# Fitting a minibinder to an arginine-rich face of a flavin reductase

How does a small protein hold on to a surface that mixes arginines, serines and aromatic rings? Arginine offers both a positive charge and a long side chain to lean against, polar groups need hydrogen-bond partners once water is displaced, and rings need close nonpolar neighbours. This is the problem posed by our target, a flavin reductase family protein from Streptomyces.

Target sequence: MAPVDPGEFRDALSRFASGVTVVAGLDEAGAPAGLACQSFASLSLDPPLVLFCVARTSSSWARLRPTGRFGISVLAEDQRGECRTLGSRSADKFADLGWHAGRDPGTVLLDGALAHLECTVERIADGGDHEVVIGRVTALTTPRPDGRPLLYFRSRFGTGRFTEPVRTDLTDEHPALWL

The 71-residue starting binder: SAAERRYAELEERGERLLREAARRNPEIDVEGALFQFMQLVENPNDPRVGDLDTPEGREAAIRYLREKYLR

Computed backbone of the complex, before any changes:
């Protein structure tokens, strides 16, 4: 087929498994806003940069974009409910979520996440019907260092099965040593 | 606003459809499928769903779900 069919595009790309993040912050009125996002990636170590992609029509991002700041919560396996809430069009998303303000003004972090990042907007690049938001990481913590990730694959949430570590008294190697 | 109510109604209709589909096929993850659906409705350039500010576009979005998950 020429051109690329959108359904085939989504189906093929859904086979690239991902974690799930929540991008959240306080808008200019001081109210929390956020979105669930699977298009997150690490970008740079020096300076410390990450990125995510967001639809140009996202009302949550429209509220956060002018502030220049946001928090990122890397979701744990037991947080699909938070993902459902932030992916919905409900008017009162944050009323039923556990969250707290981050160290930096204007960032919002979800309770119970595997990792928290706090960012300033470094750059926003054109991505067609999306924007690529590059964030500079100004703070990070790993409040659940032993937690397992929420995964997304072919329109399904899941929990991964990972190879068992080699005995901890023998080696401390990580599969993604270079990130 | 009226737009917010229309999108919330679309989400509710989509979820009901997906729950019906999951009763027939337990391999369907309702929340995962709904997450993808709500991302699709945020993309204004998807030709399969049309203009979601119109009734025709909203019906096309529901028809897409029905064809994908119910037959």

All structures and binding effects here come from computer prediction, and none from laboratory measurement. Each candidate is made from, and compared with, the working design, meaning the best one so far.

## The first helix and the loop after the second

Problem: Could changing Ala8 to Leu and Arg48 to Thr cost the binder some of its grip?

Solution: No, the predicted grip tightens, and this becomes the working design. Ala8, in the first helix, only grazes target Arg89, whereas leucine rests against it. In the loop, Arg48 sits near target Arg10, positive beside positive, and threonine replaces that pairing with a hydrogen bond. Binder Glu42 also gains contact with target Ser58. Either substitution could be responsible.

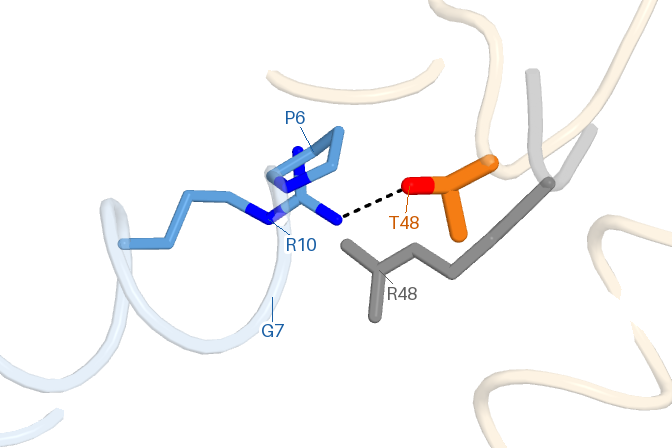
Arg48 to Thr near target Pro6, Gly7 and Arg10, with the old side chain gray, the new one orange and target residues blue. Throughout, dashed lines are the polar contacts of just the one model drawn; the text counts only contacts that most of the models share.

Problem: A quick check on binder Arg19 to Glu: gain, loss, or wash?

Solution: A predicted wash, so Arg19 stays. This first-helix arginine lies near the like charge of target Arg84, but glutamate finds no steady partner. The position may be too peripheral for its charge to matter.

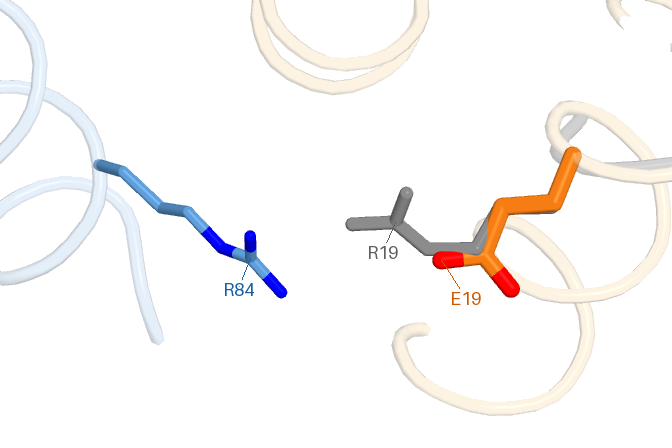
Arg19 to Glu, with target Arg84.

## The start of the second helix

Problem: Would Glu31 to Asp with Gly32 to Pro be a gain or a loss for the binder?

Solution: A predicted loss, and the pair is dropped. Glu31 forms a salt bridge with target Arg80 and lies against Phe157, while the Gly32 backbone hydrogen-bonds to target Tyr152. The candidate has no reliable modelled placement, so we can only speculate that aspartate is too short or proline too bulky and rigid.

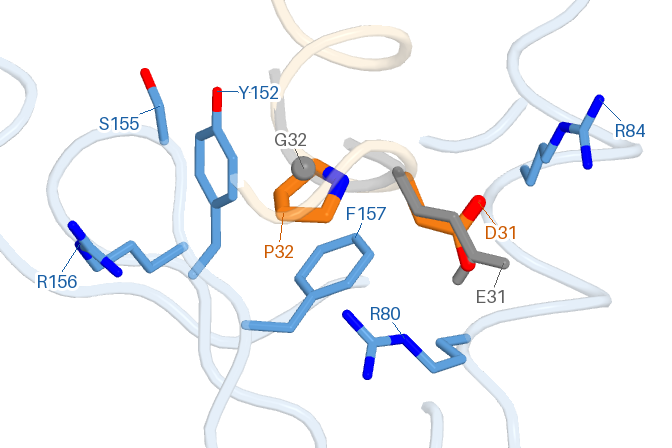
Glu31 to Asp and Gly32 to Pro, with target Arg80, Arg84, Tyr152 and Ser155 through Phe157.

Problem: With Gly32 to Ala alone, is the binder stronger or weaker than the working design?

Solution: Weaker, by prediction, so glycine stays. Alanine touches target Tyr152, Ser155, Arg156 and Phe157, but the backbone hydrogen bonds from binder positions 32 and 36 to Tyr152 disappear, as does the one from Ala33 to Ser155. Even a methyl group seems to hold the helix too far away.

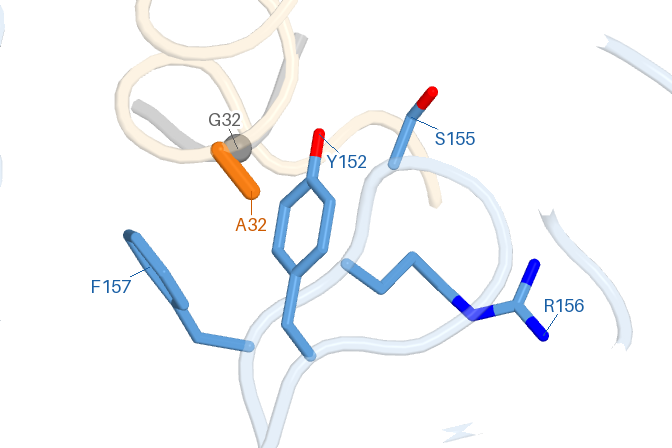
Gly32 to Ala, with target Tyr152, Ser155, Arg156 and Phe157.

## Where the second helix becomes a loop

Problem: Classify binder Glu42 to Pro as affinity-enhancing, affinity-reducing, or neutral.

Solution: Affinity-reducing in the model, and it is set aside. Glu42 makes a backbone hydrogen bond to target Thr57 and touches Ser58, whereas proline merely brushes Asp129. Binder Gln39, Pro44 and Pro47 lose their contacts too, although Asp46 gains one with target Pro6. Proline, which lacks a backbone NH, probably distorts the end of the helix.

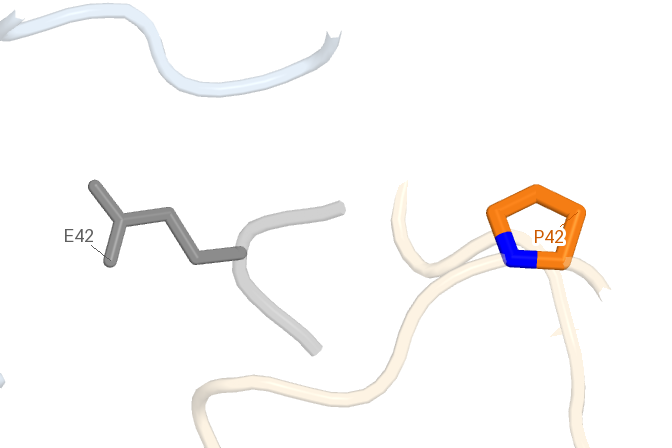
Glu42 to Pro, with the old binder laid onto the new pose and no target residue near enough to draw.

Problem: Could Pro44 to Ala loosen the binder's hold?

Solution: No, the predicted hold tightens, and Ala44 joins the working design. Both residues lie against target Thr57 from the binder's loop, but alanine adds a backbone hydrogen bond to it. Removing the proline ring frees an NH and relaxes the backbone, which plausibly allows that bond.

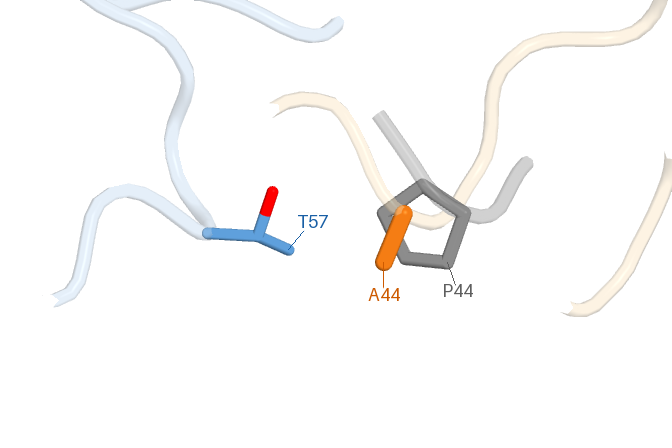
Pro44 to Ala, with target Thr57.

## Around target Arg89 and Arg10

Problem: Are Glu4 to Arg, Leu40 to Met and Val41 to Leu together a gain, a loss, or a wash?

Solution: A computed gain, and all three are kept. Glu4, in the first helix, has no steady partner, while arginine lies along target Arg89 and hydrogen-bonds to its backbone. In the second helix, position 40 still only grazes target Arg10 and position 41 still lacks a lasting contact. Elsewhere, binder Glu27 gains a salt bridge with Arg156 and Met38 settles against Arg84 and Gly87, while Glu42 leaves Ser58. The credit belongs to the group.

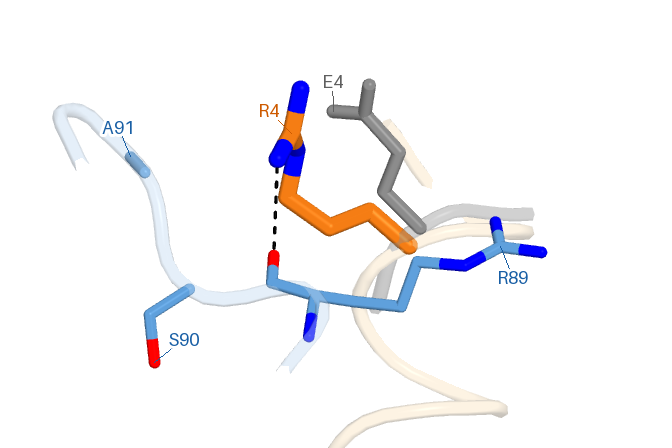
Glu4 to Arg, with target Arg89, Ser90 and Ala91.

Problem: Would Arg4 to Tyr, Gln39 to Asn and Asp46 to Tyr help or hurt binding?

Solution: They hurt the prediction badly and are discarded. In the working design, Arg4 engages target Arg89, Gln39 hydrogen-bonds to target Gln38, and Asp46 pairs with target Arg10. The candidate has no trustworthy pose. A shorter amide and a lost negative charge are both plausible causes, but neither is tested alone.

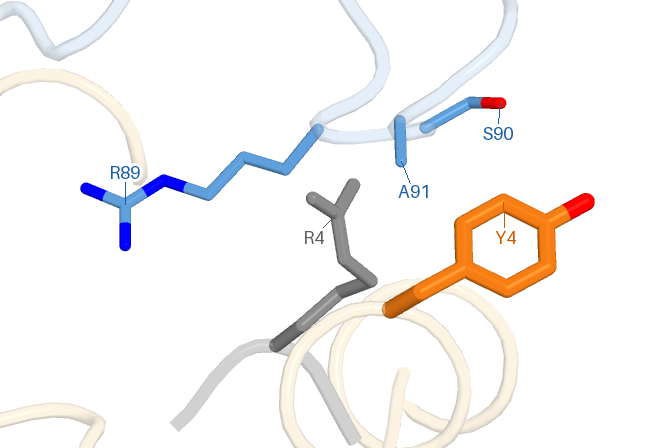
Arg4 to Tyr, with target Arg89, Ser90 and Ala91.

Problem: Does returning Arg4 to Glu make a stronger binder or a weaker one?

Solution: Neither, as it is predicted to bind about equally, and Arg4 remains. Glutamate only skims target Arg89, and binder Leu8 loses its contact there too. Arg4's hydrogen bond thus appears dispensable, suggesting that the earlier gain owes more to Met40, Leu41 or both.

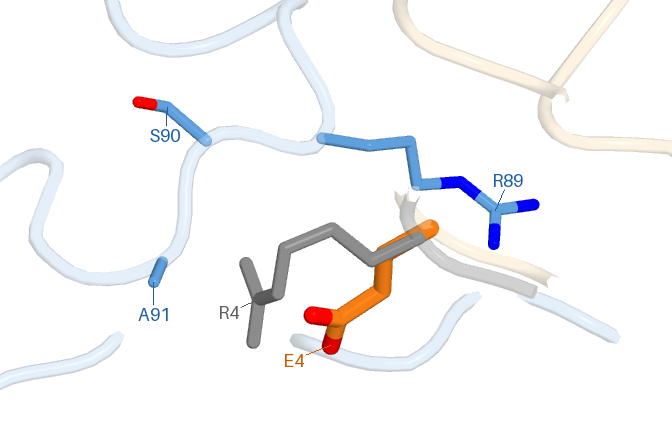
Arg4 to Glu, with target Arg89, Ser90 and Ala91.

## The binder's acidic side chains

Problem: Classify Glu27 to Asp with Asp29 to Glu as enhancing, reducing, or neutral for affinity.

Solution: Strongly reducing in the model, so neither is kept. In the loop between the helices, position 27 trades its salt bridge with target Arg156 for a backbone hydrogen bond. Position 29 keeps its contacts with Arg156 and Phe157 and adds a salt bridge with Arg80. Binder Gln36 gains a hydrogen bond to Ser155, but Met38 leaves Arg84 and Gly87, and Gln39 leaves Gln38. Charge is unchanged, so the altered lengths may be shifting the second helix.

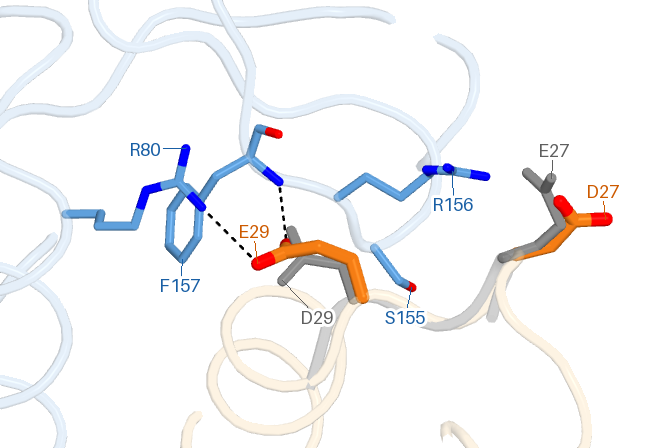
Glu27 to Asp and Asp29 to Glu, with target Arg80, Ser155, Arg156 and Phe157.

Problem: Could Glu42 to Thr weaken the binder's grip?

Solution: No, the predicted grip stays about as before, and Glu42 is retained. Threonine gives up a salt bridge with target Arg89 and a hydrogen bond to the Ser59 backbone, and binder Glu27 loses its bridge to Arg156. The backbone hydrogen bond to Thr57 survives. Since proline loses that bond and fares worse, backbone geometry seems to matter more here than charge.

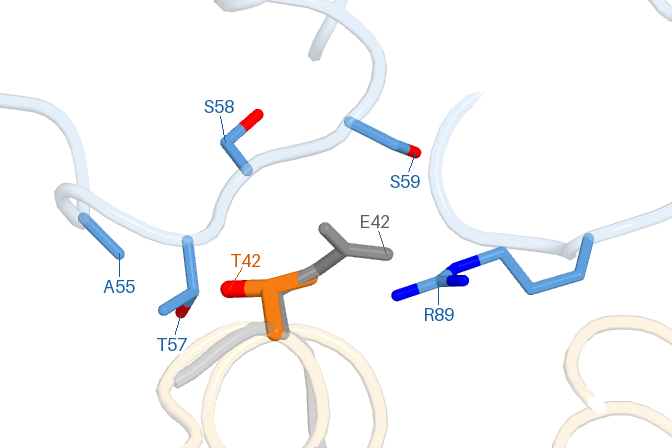
Glu42 to Thr, with target Ala55, Thr57, Ser58, Ser59 and Arg89.

Problem: Do Glu11 to Gln, Glu15 to Leu and Asn45 to Leu add up to a gain, a loss, or a wash?

Solution: A large predicted loss, and none is carried forward. Both first-helix glutamates form salt bridges with target Arg84, and Glu11 also hydrogen-bonds to Ser88. Gln11 only brushes Ser88, Leu15 has no steady partner, and loop position 45 remains marginal. Binder Arg4, Glu27 and Leu34 also lose contacts. Removing the negative charge around Arg84 is the likeliest cause.

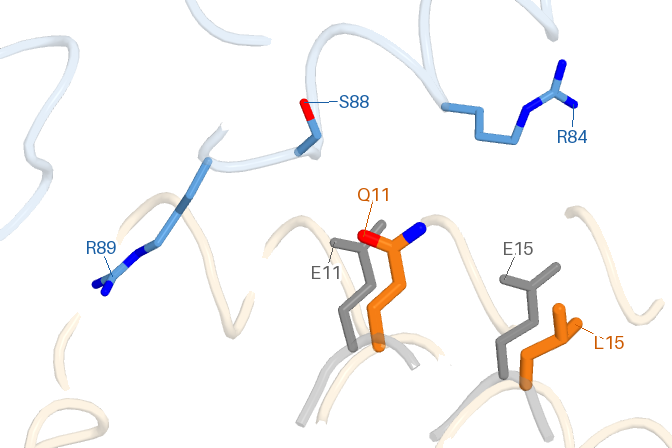
Glu11 to Gln and Glu15 to Leu, with target Arg84, Ser88 and Arg89.

## Across the helices and the adjoining loop

Problem: Would Glu31 to Gly, Pro47 to Gln and Thr48 to Ile be a gain or a loss?

Solution: A large computed loss, leaving the working design unchanged. Glu31 rests against target Arg80 and Phe157, Pro47 touches Pro6, and Thr48 hydrogen-bonds to Arg10. The model cannot place the candidate with confidence. Glycine removes a side chain and isoleucine lacks the hydroxyl, but the blame cannot be divided.

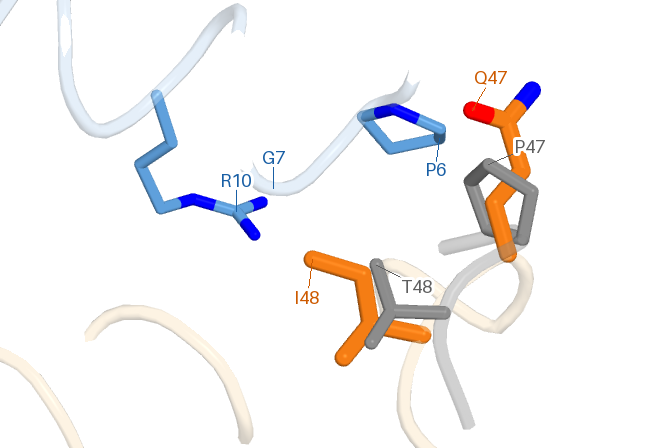
Pro47 to Gln and Thr48 to Ile, with target Pro6, Gly7 and Arg10.

Problem: Do Tyr7 to Ile, Gln36 to Glu and Val49 to Leu give a stronger binder or a weaker one?

Solution: A stronger one, by prediction, and it becomes the working design. Ile7 lies against target Arg89 as tyrosine does. Glu36 keeps the backbone hydrogen bond to Tyr152 and exchanges contact with Arg10 for a hydrogen bond to Ser155. Position 49 has no steady partner either way. Binder Leu41 gains a backbone hydrogen bond to Arg89, while Leu8 loses touch with it. Extra negative charge may suit this positive surface, though Glu36 is not tested alone.

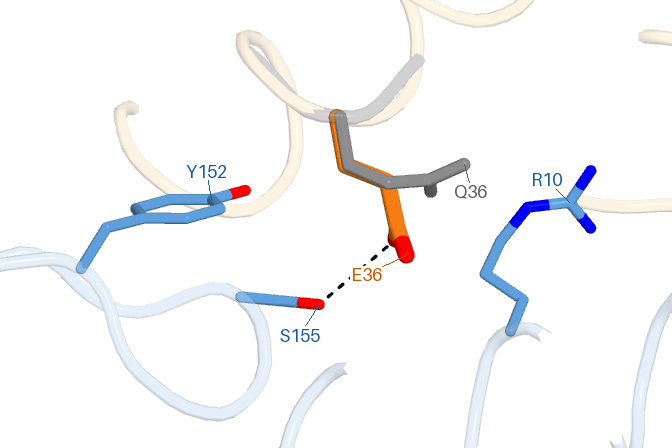
Gln36 to Glu, with target Arg10, Tyr152 and Ser155.

Problem: Classify Asn43 to Tyr with Ala44 to Ser as enhancing, reducing, or neutral for affinity.

Solution: Strongly reducing in the model, so both are rejected. Loop residue Asn43 touches target Ala55 and hydrogen-bonds to Asp129. Tyrosine still touches Ala55 but bonds to His130 instead, and Ser44 loses the backbone hydrogen bond to Thr57. Binder Arg19 moves away from target Arg84, with no evident benefit. The bulky ring may pry the loop off Thr57, although serine could contribute.

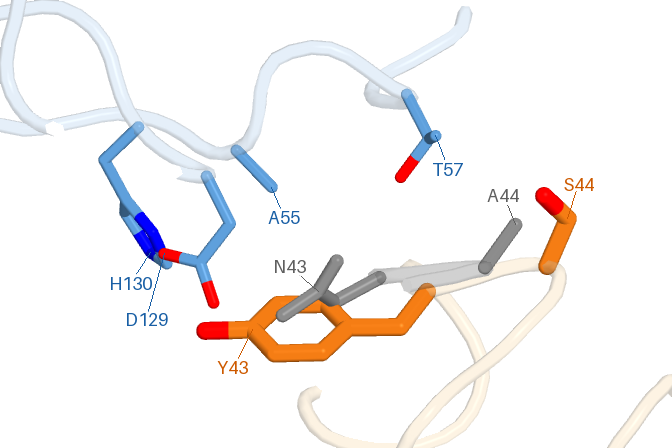
Asn43 to Tyr and Ala44 to Ser, with target Ala55, Thr57, Asp129 and His130.

## What this target wants

The best design overall is the candidate that introduces Ile7, Glu36 and Leu49. It is predicted to bind far better than the start, with a confidently modelled interface.

Final sequence: SAARRRILELEERGERLLREAARRNPEIDVEGALFEFMQMLENANDPTLGDLDTPEGREAAIRYLREKYLR

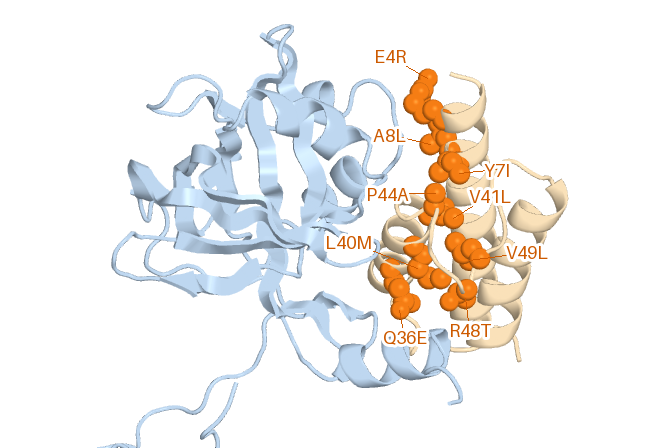
The final complex, with the target pale blue, the binder pale orange and side chains that differ from the start as orange spheres.

The predictions favor a second helix that lies close to target Tyr152 and Ser155, with glycine at binder position 32 and backbone hydrogen bonds from positions 32, 33 and 36. Beside them, Phe35 sits against target Ala36, Cys83, Tyr152 and Phe157, and Leu34 and Met38 rest on Arg84, though these three are never varied.

Around that core, they favor acids facing the target's arginines: Glu11 and Glu15 near Arg84, Asp29 and Glu31 at Arg80, and Asp46 at Arg10, joined there by the neutral Thr48. That evidence comes from grouped substitutions. The loop does best with Asn43 facing target Asp129 and Ala44 bonded to Thr57, while binder positions 4 and 19 tolerate either charge.

The predictions argue against enlarging Gly32, placing proline at 42 or 44, neutralizing the acids near Arg84, or swapping the acid lengths at 27 and 29. A new contact is unlikely to pay if it costs the backbone hydrogen bonds around it.